# Side-chain requirements of a minibinder against PilH

The starting design is a 68-residue minibinder that rests two helices against the twitching motility protein PilH from Pseudomonadota. All structures and changes in binding described here are computed, not measured.

Target sequence: MKRFFRKPNQPAQDASSDSAADSATVLVVDDSPTETRILTHTLTKAGYRVETATNGEEAIEAVRQSRPDLILMDVIMPVLNGYQATRQLRRDPQTADIPIIMVTTKDMQTDRAWGMRQGANDYLVKPVDRQLLLERIRDLLGD

Starting binder sequence: PTALEEFLEEFRPLYILHNKEIEAKKKAAEAEEDEEKKAAMEANIAAMKASFVQYLLDGTQDAEEQDQ

Modelled complex:
């Protein structure tokens, strides 16, 4: 039985800003069911809606059916990898502006540079600290 | 129930899934003949283990702070 998660306590602020943050949708793209459930748990507890895809082709289809506010994109995946999926999303004007964070085991500076060249807005190496992940998501969403 | 008990109920099925997933990926890596692709698969396995350990540490710490 899962405990209902409230957003982290924040100083009293304009209520309209808090409501907008509660409605954001994050698409998690990862071929690992375990990683997906861990990320979903973290994001849901922080107040995000979560959608999932297991490869780059599913990710592109999911984005076109329901435009997320941000994408967490793994690089190493079957069928269509994260670099290829990011490039395709950037080439489509309807999806080109969606923030993408790559979250991956590829940890060389050249891997990061290639990800950013494909159009990623940020690049995080696994395992990712959950506070850092949430902070980077907030930064890209303008919170 | 305590926050720790609630976390452990969520953790238990995920631990089973994690072990099953690790074993499947190890078998796939053993069958891979391309050394570069095999190394990438092994790096993914290591990252999955590290992520799971961190998930356990985070969840128990959060639960202990709430139950104090």
């Amino acid at each position: 039985m899962k405990r209902f998660f409230r957003k982290p306590n924040q100083p009293a602020q304009d209520a309209s800003s808090d409501s907008a943050a509660d409605s954001a949708t994050v698409l998690v793209v990862d071929d690992s069911p375990t990683e997906t459930r861990i990320l979903t748990h973290t994001l849901t507890k922080a107040g995000y809606r979560v959608e999932t895809a297991t490869n780059g082709e599913e990710a592109i289809e999911a984005v076109r059916q329901s435009r997320p506010d941000l994408i967490l994109m793994d690089v190493i995946m079957p069928v269509l990898n994260g670099y290829q999926a990011t490039r395709q999303l950037r080439r489509d004007p309807q999806t080109a502006d969606i923030p993408i964070i790559m979250v991956t085991t590829k940890d060389m500076q050249t891997d990061r540079a290639w990800g950013m060249r494909q159009g990623a807005n940020d690049y995080l190496v696994k395992p990712v600290d959950r506070q850092l992940l949430l902070e980077r998501i907030r930064d890209l969403l303008g919170d | 129930p305590t926050a720790l008990e609630e976390f452990l109920e969520e953790f238990r099925p995920l631990y089973i899934l994690h072990n099953k997933e690790i074993e499947a990926k190890k078998k796939a890596a053993e069958a891979e003949e391309d050394e570069e692709k095999k190394a990438a698969m092994e790096a993914n396995i290591a990252a999955m283990k590290a992520s799971f350990v961190q998930y356990l540490l985070d969840g128990t710490q959060d639960a202990e702070e709430q139950d104090q």

On the binder's first helix, Leu14, Leu17, His18 and Glu21 cover the target's Ser32, Pro33, Thr34 and Arg37, while Lys25 pairs with the target's Asp31. The second helix runs from Asn44, beside the target's Thr105, to Asp58 and Asp62, which form salt bridges with the target's Arg130. Each variant is compared with the reference, the leading design at that point. Mutations always refer to the binder.

## 1. Positions 6, 21, 58 and 66

If asparagine is put in place of Glu6, proline in place of Glu21, leucine in place of Asp58 and arginine in place of Gln66, the binder is predicted to bind far worse. No reliable complex emerges. Proline cannot reproduce Glu21's hydrogen bonds, nor leucine Asp58's salt bridge, but the effects cannot be separated.

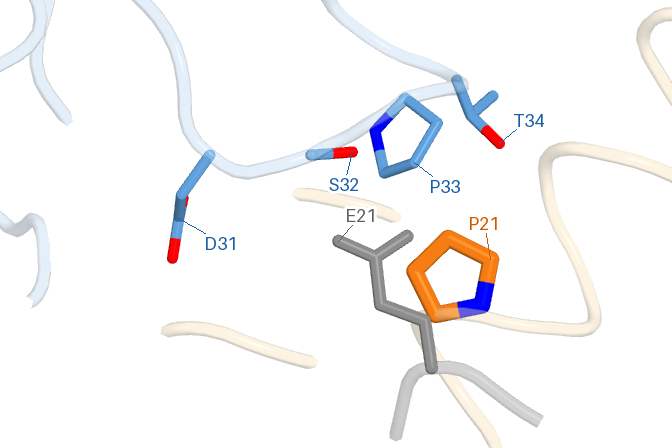
Proline in place of Glu21 beside the target's Asp31 to Thr34, with the old side chain gray, the new one orange and target residues blue. These views use one predicted model apiece and draw its polar contacts as dashes; the description keeps to bonds found in a majority of the models.

## 2. Position 21

Once asparagine stands in place of Glu21, the binder is expected to bind more loosely. Glutamate hydrogen-bonds to the target's Ser32 and Thr34, including the Thr34 backbone. Asparagine, shorter and neutral, only rests against the target's Pro33. The binder's Leu17 gains contact with that threonine as its Phe52 loses it, and the reference stands.

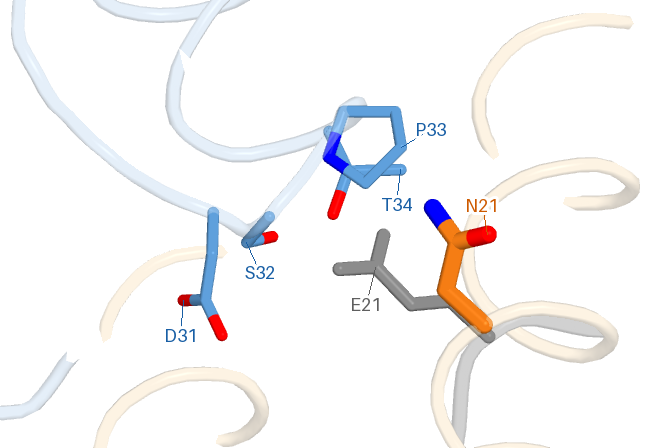
Asparagine in place of Glu21, with the target's Asp31 to Thr34.

## 3. Position 52

The model estimates that leucine in place of Phe52 greatly boosts binding. The phenyl ring lies against the target's Thr34, whereas leucine only grazes Thr34 and Ile38. Lighter contact does not itself explain the gain, though a smaller side chain may let its neighbours settle better. This variant becomes the reference.

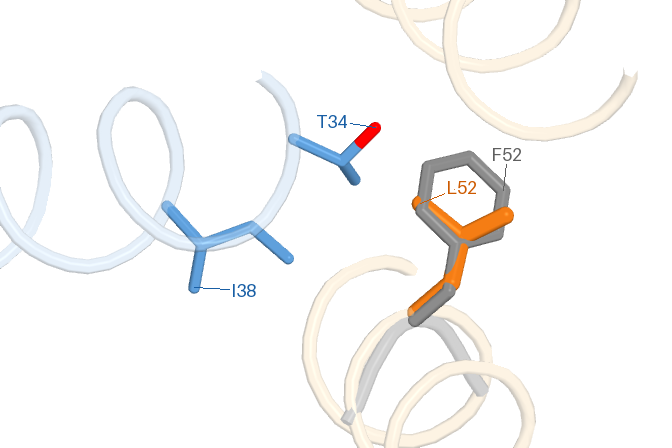
Leucine in place of Phe52, with the target's Thr34 and Ile38.

## 4. Position 33

The short version for lysine in place of Glu33: likely no change in binding. Neither side chain at this binder loop position engages the target, which probably explains why reversing the charge matters so little. The mutation is not kept.

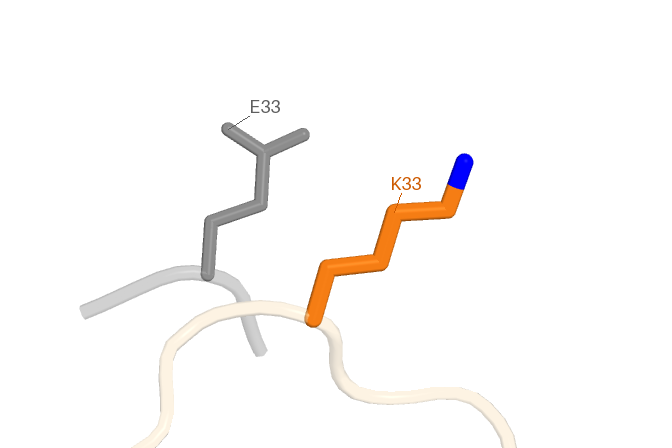
Lysine in place of Glu33, with no target residue near enough to draw.

## 5. Positions 10, 14, 44 and 55

With arginine in place of Glu10, alanine in place of both Leu14 and Asn44, and phenylalanine in place of Tyr55, the binder is predicted to bind far worse. The model cannot place it with confidence. Arg10 would bring like charge near the target's Arg37, and the alanines would reduce contact with the target's Thr34, Arg37 and Thr105. Phe55 keeps the ring that meets the target's Ile38 and His41 but lacks the hydroxyl. Any of these could contribute.

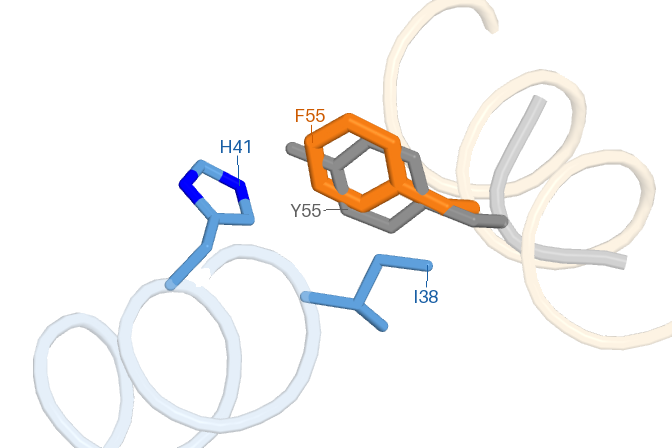
Phenylalanine in place of Tyr55, with the target's Ile38 and His41.

## 6. Position 6

Once leucine stands in place of Glu6, the binder is expected to bind much as before. This part of the first helix makes no lasting contact with PilH, so a hydrophobic side chain apparently has nothing to gain. Glu6 stays.

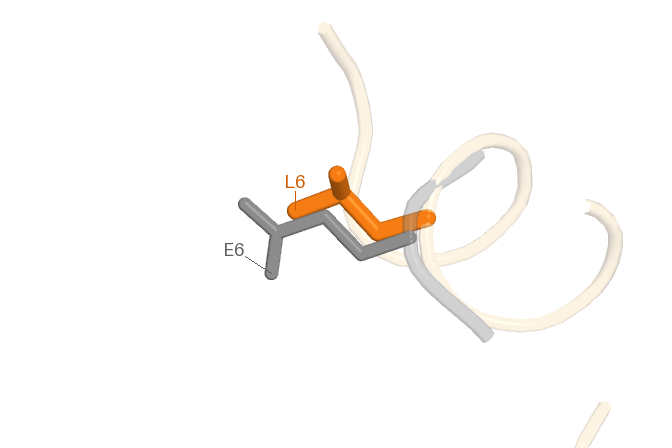
Leucine in place of Glu6, with no target residue in range.

## 7. Position 44

The model estimates that phenylalanine in place of Asn44 diminishes binding. Both residues lie against the target's Thr105, so the contacts do not explain the loss. A small, neutral amide may suit this polar site better than a bulky ring.

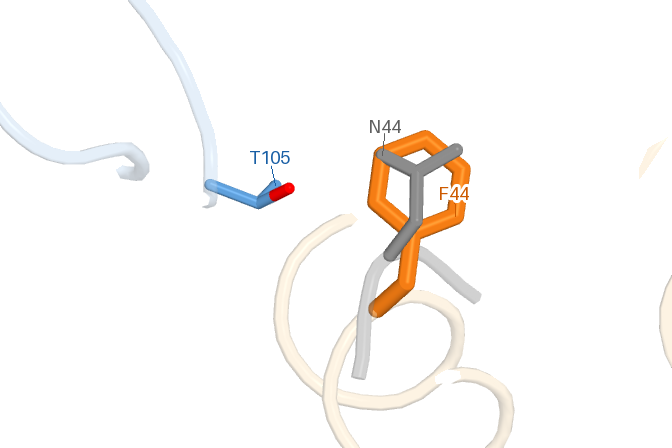
Phenylalanine in place of Asn44, with the target's Thr105.

## 8. Position 13

The short version for tyrosine in place of Pro13: likely worse binding. Proline brushes the target's Arg37, while tyrosine finds no stable partner. So small a contact hardly accounts for the result, and proline may also help shape the first helix.

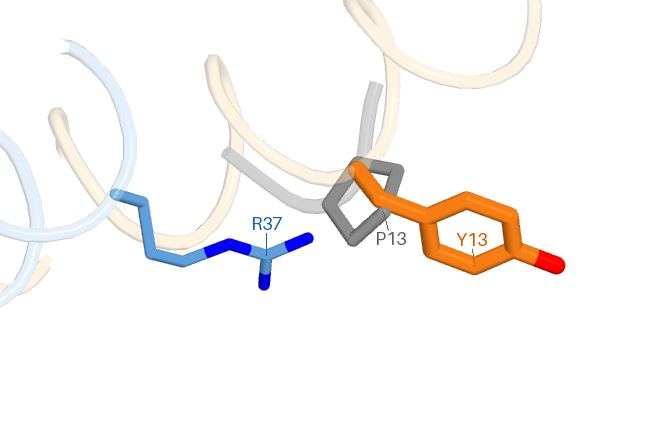
Tyrosine in place of Pro13, with the target's Arg37.

## 9. Position 44

If aspartate is put in place of Asn44, the binder is predicted to bind worse. Contact with the target's Thr105 becomes marginal despite the similar size, and the new charge may be unwelcome near the target's Asp31. Together with the phenylalanine result, this suggests that both size and neutrality matter here.

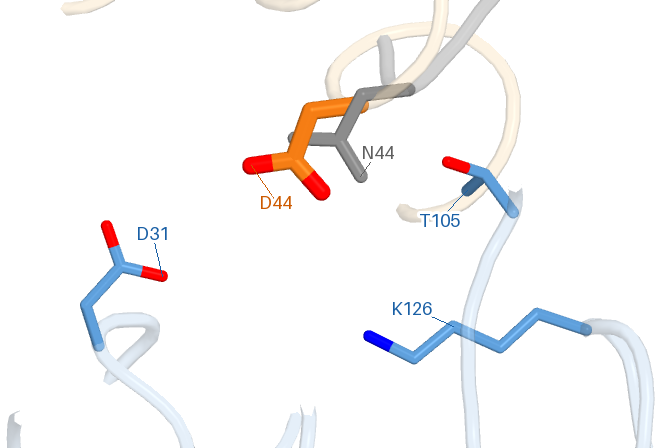
Aspartate in place of Asn44, with the target's Asp31, Thr105 and Lys126.

## 10. Position 21

Once glutamine stands in place of Glu21, the binder is expected to bind far more loosely. Glutamine still hydrogen-bonds to the target's Ser32 and Thr34 and touches Pro33, but loses the backbone bond and the close fit against Ser32. These target residues lie at the start of a helix, where exposed backbone NH groups favour a negative partner. Length without charge therefore seems insufficient.

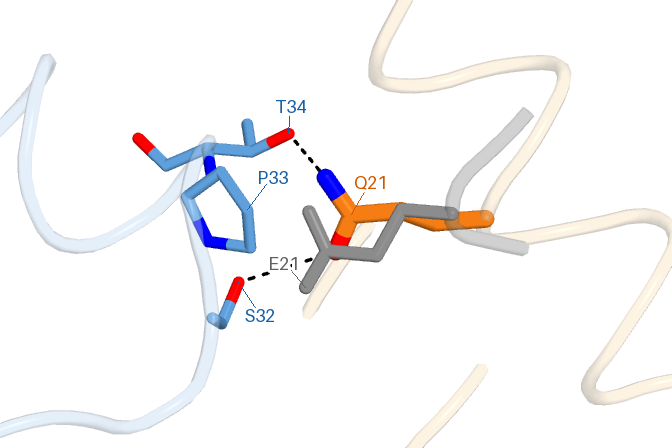
Glutamine in place of Glu21, with the target's Ser32, Pro33 and Thr34.

## 11. Position 21

The model estimates that serine in place of Glu21 sharply diminishes binding. Serine only skims the target's Pro33 and Thr34, and the hydrogen bonds disappear, presumably because it lacks both reach and charge. New contact between the binder's Leu17 and the target's Thr34 does not compensate.

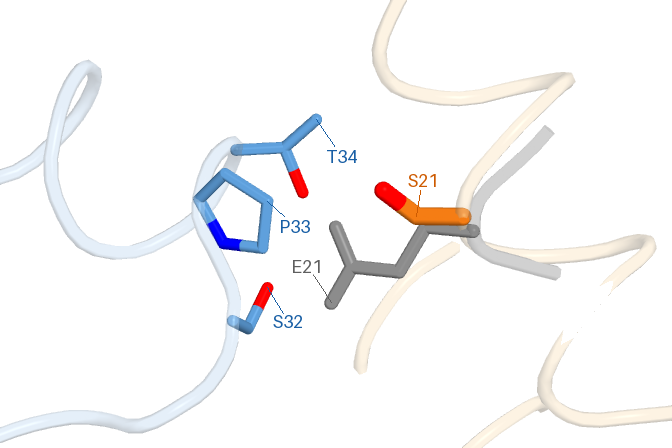
Serine in place of Glu21, with the target's Ser32, Pro33 and Thr34.

## 12. Position 17

The short version for phenylalanine in place of Leu17: likely much worse binding. Leucine sits against the target's Pro33, whereas the variant has no dependable bound arrangement. The larger, rigid ring may not fit this space.

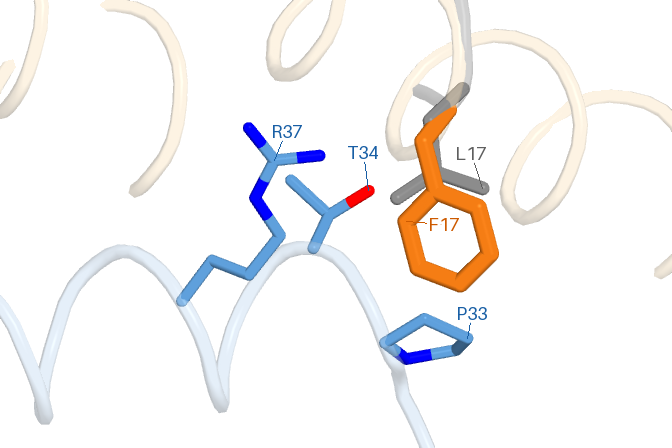
Phenylalanine in place of Leu17, overlaid on the reference pose with the target's Pro33, Thr34 and Arg37.

## 13. Positions 23, 33, 48 and 57

With aspartate in place of Glu23, lysine in place of both Glu33 and Leu57, and leucine in place of Met48, the binder is predicted to bind better. Methionine only grazes the target's Ser32, while the branched leucine nestles against the target's Thr34 and Glu35. The other positions stay clear of PilH, and Lys33 alone made no evident difference. Leu48 is thus a plausible cause, although it is not tested separately. All four mutations enter the reference.

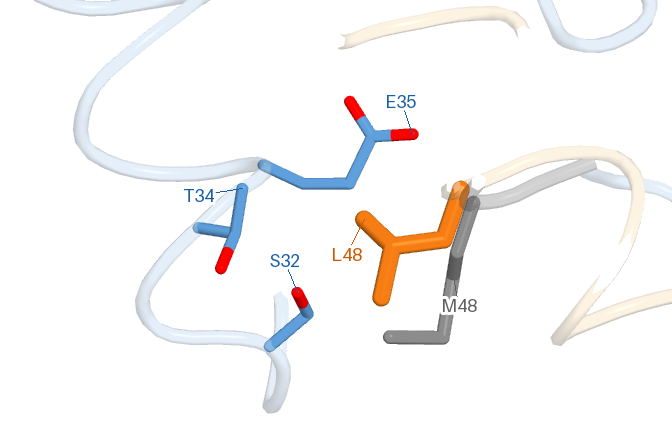
Leucine in place of Met48, with the target's Ser32, Thr34 and Glu35.

## 14. Position 21

Once threonine stands in place of Glu21, the binder is expected to bind far more loosely. A hydrogen bond to the target's Thr34 remains, but the bonds to its backbone and to Ser32 go, as does contact with Pro33. Again, a neutral polar group appears unable to replace the carboxylate.

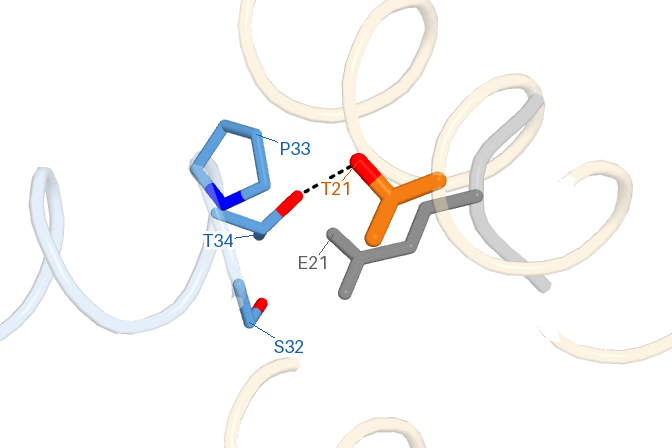
Threonine in place of Glu21, with the target's Ser32, Pro33 and Thr34.

## 15. Position 54

The model estimates that methionine in place of Gln54 boosts binding. Glutamine has no persistent partner, whereas methionine lies against the target's Pro127. Its flexible, nonpolar chain probably buries more of the proline ring, extending the patch made by the binder's Ala50. Met54 is carried forward.

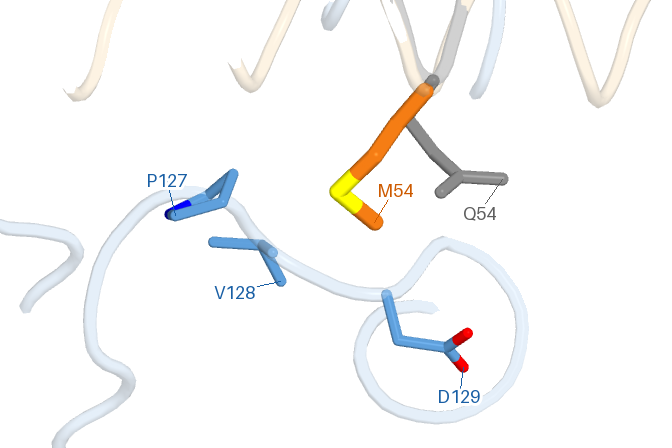
Methionine in place of Gln54, with the target's Pro127, Val128 and Asp129.

## 16. Positions 44, 47, 54 and 55

The short version for aspartate in place of both Asn44 and Ala47, glutamate in place of Met54 and arginine in place of Tyr55: likely much worse binding. No credible complex is obtained. In the reference, Asn44 and Ala47 lightly meet the target around Thr105, Met54 covers the target's Pro127, and Tyr55 rests on the target's Ile38 and hydrogen-bonds to His41. Charging these sites plausibly hinders their burial, though only Asp44 has been tested alone.

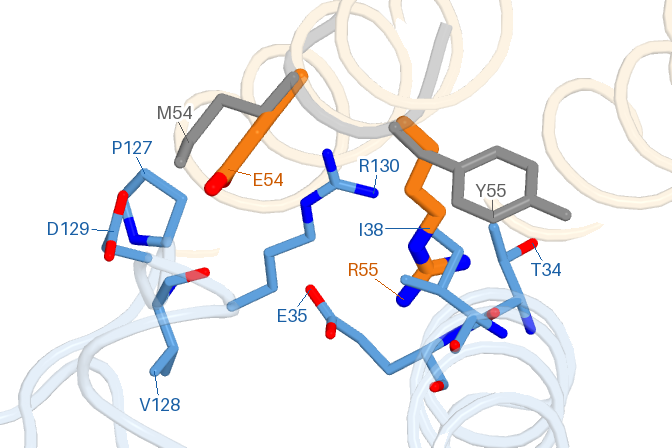
Arginine in place of Tyr55 and glutamate in place of Met54, overlaid on the reference pose near the target's Ile38 and Pro127.

## 17. Positions 21, 51, 52 and 54

With glutamine in place of Glu21, alanine in place of Ser51, and glutamate in place of both Leu52 and Met54, the binder is predicted to bind far worse. Its placement is uncertain. Gln21 was already costly alone. Alanine cannot keep Ser51's hydrogen bond to the target's Glu35, and the glutamates would bring charge near the target's nonpolar Ile38 and Pro127, but their shares are unknown.

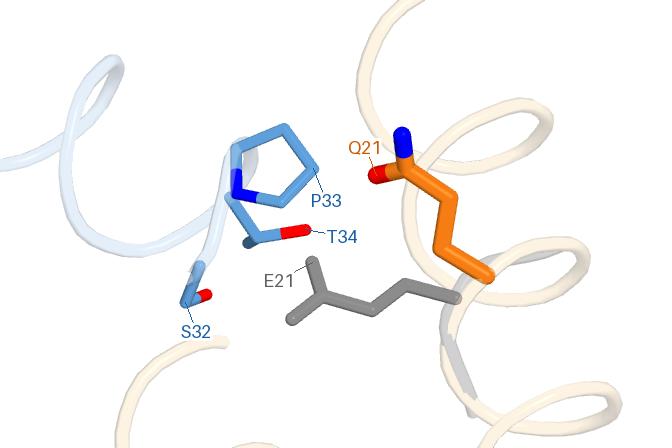
Glutamine in place of Glu21, overlaid on the reference pose with the target's Ser32, Pro33 and Thr34.

## 18. Position 51

Once threonine stands in place of Ser51, the binder is expected to bind about as before. Threonine preserves the hydrogen bond to the target's Glu35 and adds contact with it, while the binder's Leu14 now reaches the target's Ile38. The shared hydroxyl seems to be what matters, and Ser51 stays.

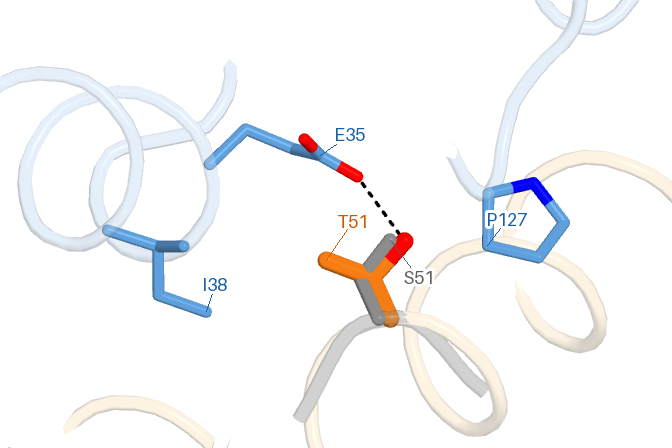
Threonine in place of Ser51, with the target's Glu35, Ile38 and Pro127.

## What PilH wants from a binder

The best design is variant 15, which carries Asp23, Lys33, Leu48, Leu52, Met54 and Lys57. It has a confidently modelled interface and is predicted to bind far better than the starting design.

Final binder sequence: PTALEEFLEEFRPLYILHNKEIDAKKKAAEAEKDEEKKAAMEANIAALKASLVMYLKDGTQDAEEQDQ

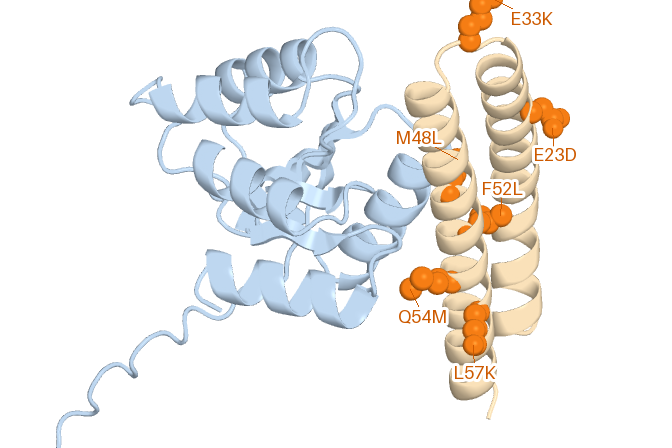
The final complex, with the target pale blue, the binder pale orange and side chains that differ from the start as orange spheres.

The predictions favor glutamate at binder position 21, accepting hydrogen bonds from the target's Ser32 and Thr34. Around the target's Pro33 and Thr34, they favor leucine over phenylalanine at binder positions 17 and 52 and, less certainly, leucine at 48. Methionine at 54 suits the target's Pro127, serine or threonine at 51 suits its Glu35, and asparagine at 44 suits the site near its Thr105.

The binder's Leu14, His18, Ala50 and Tyr55 also carry the modelled interface, as do Asp58 and Asp62, which pair with the target's Arg130 and, for Asp62, Lys45. None of these is tested alone. The predictions argue against neutral replacements for the binder's Glu21, aromatic rings at positions 13, 17, 44 and 52, aspartate at 44 and, tentatively, added charge across the second helix's nonpolar contacts.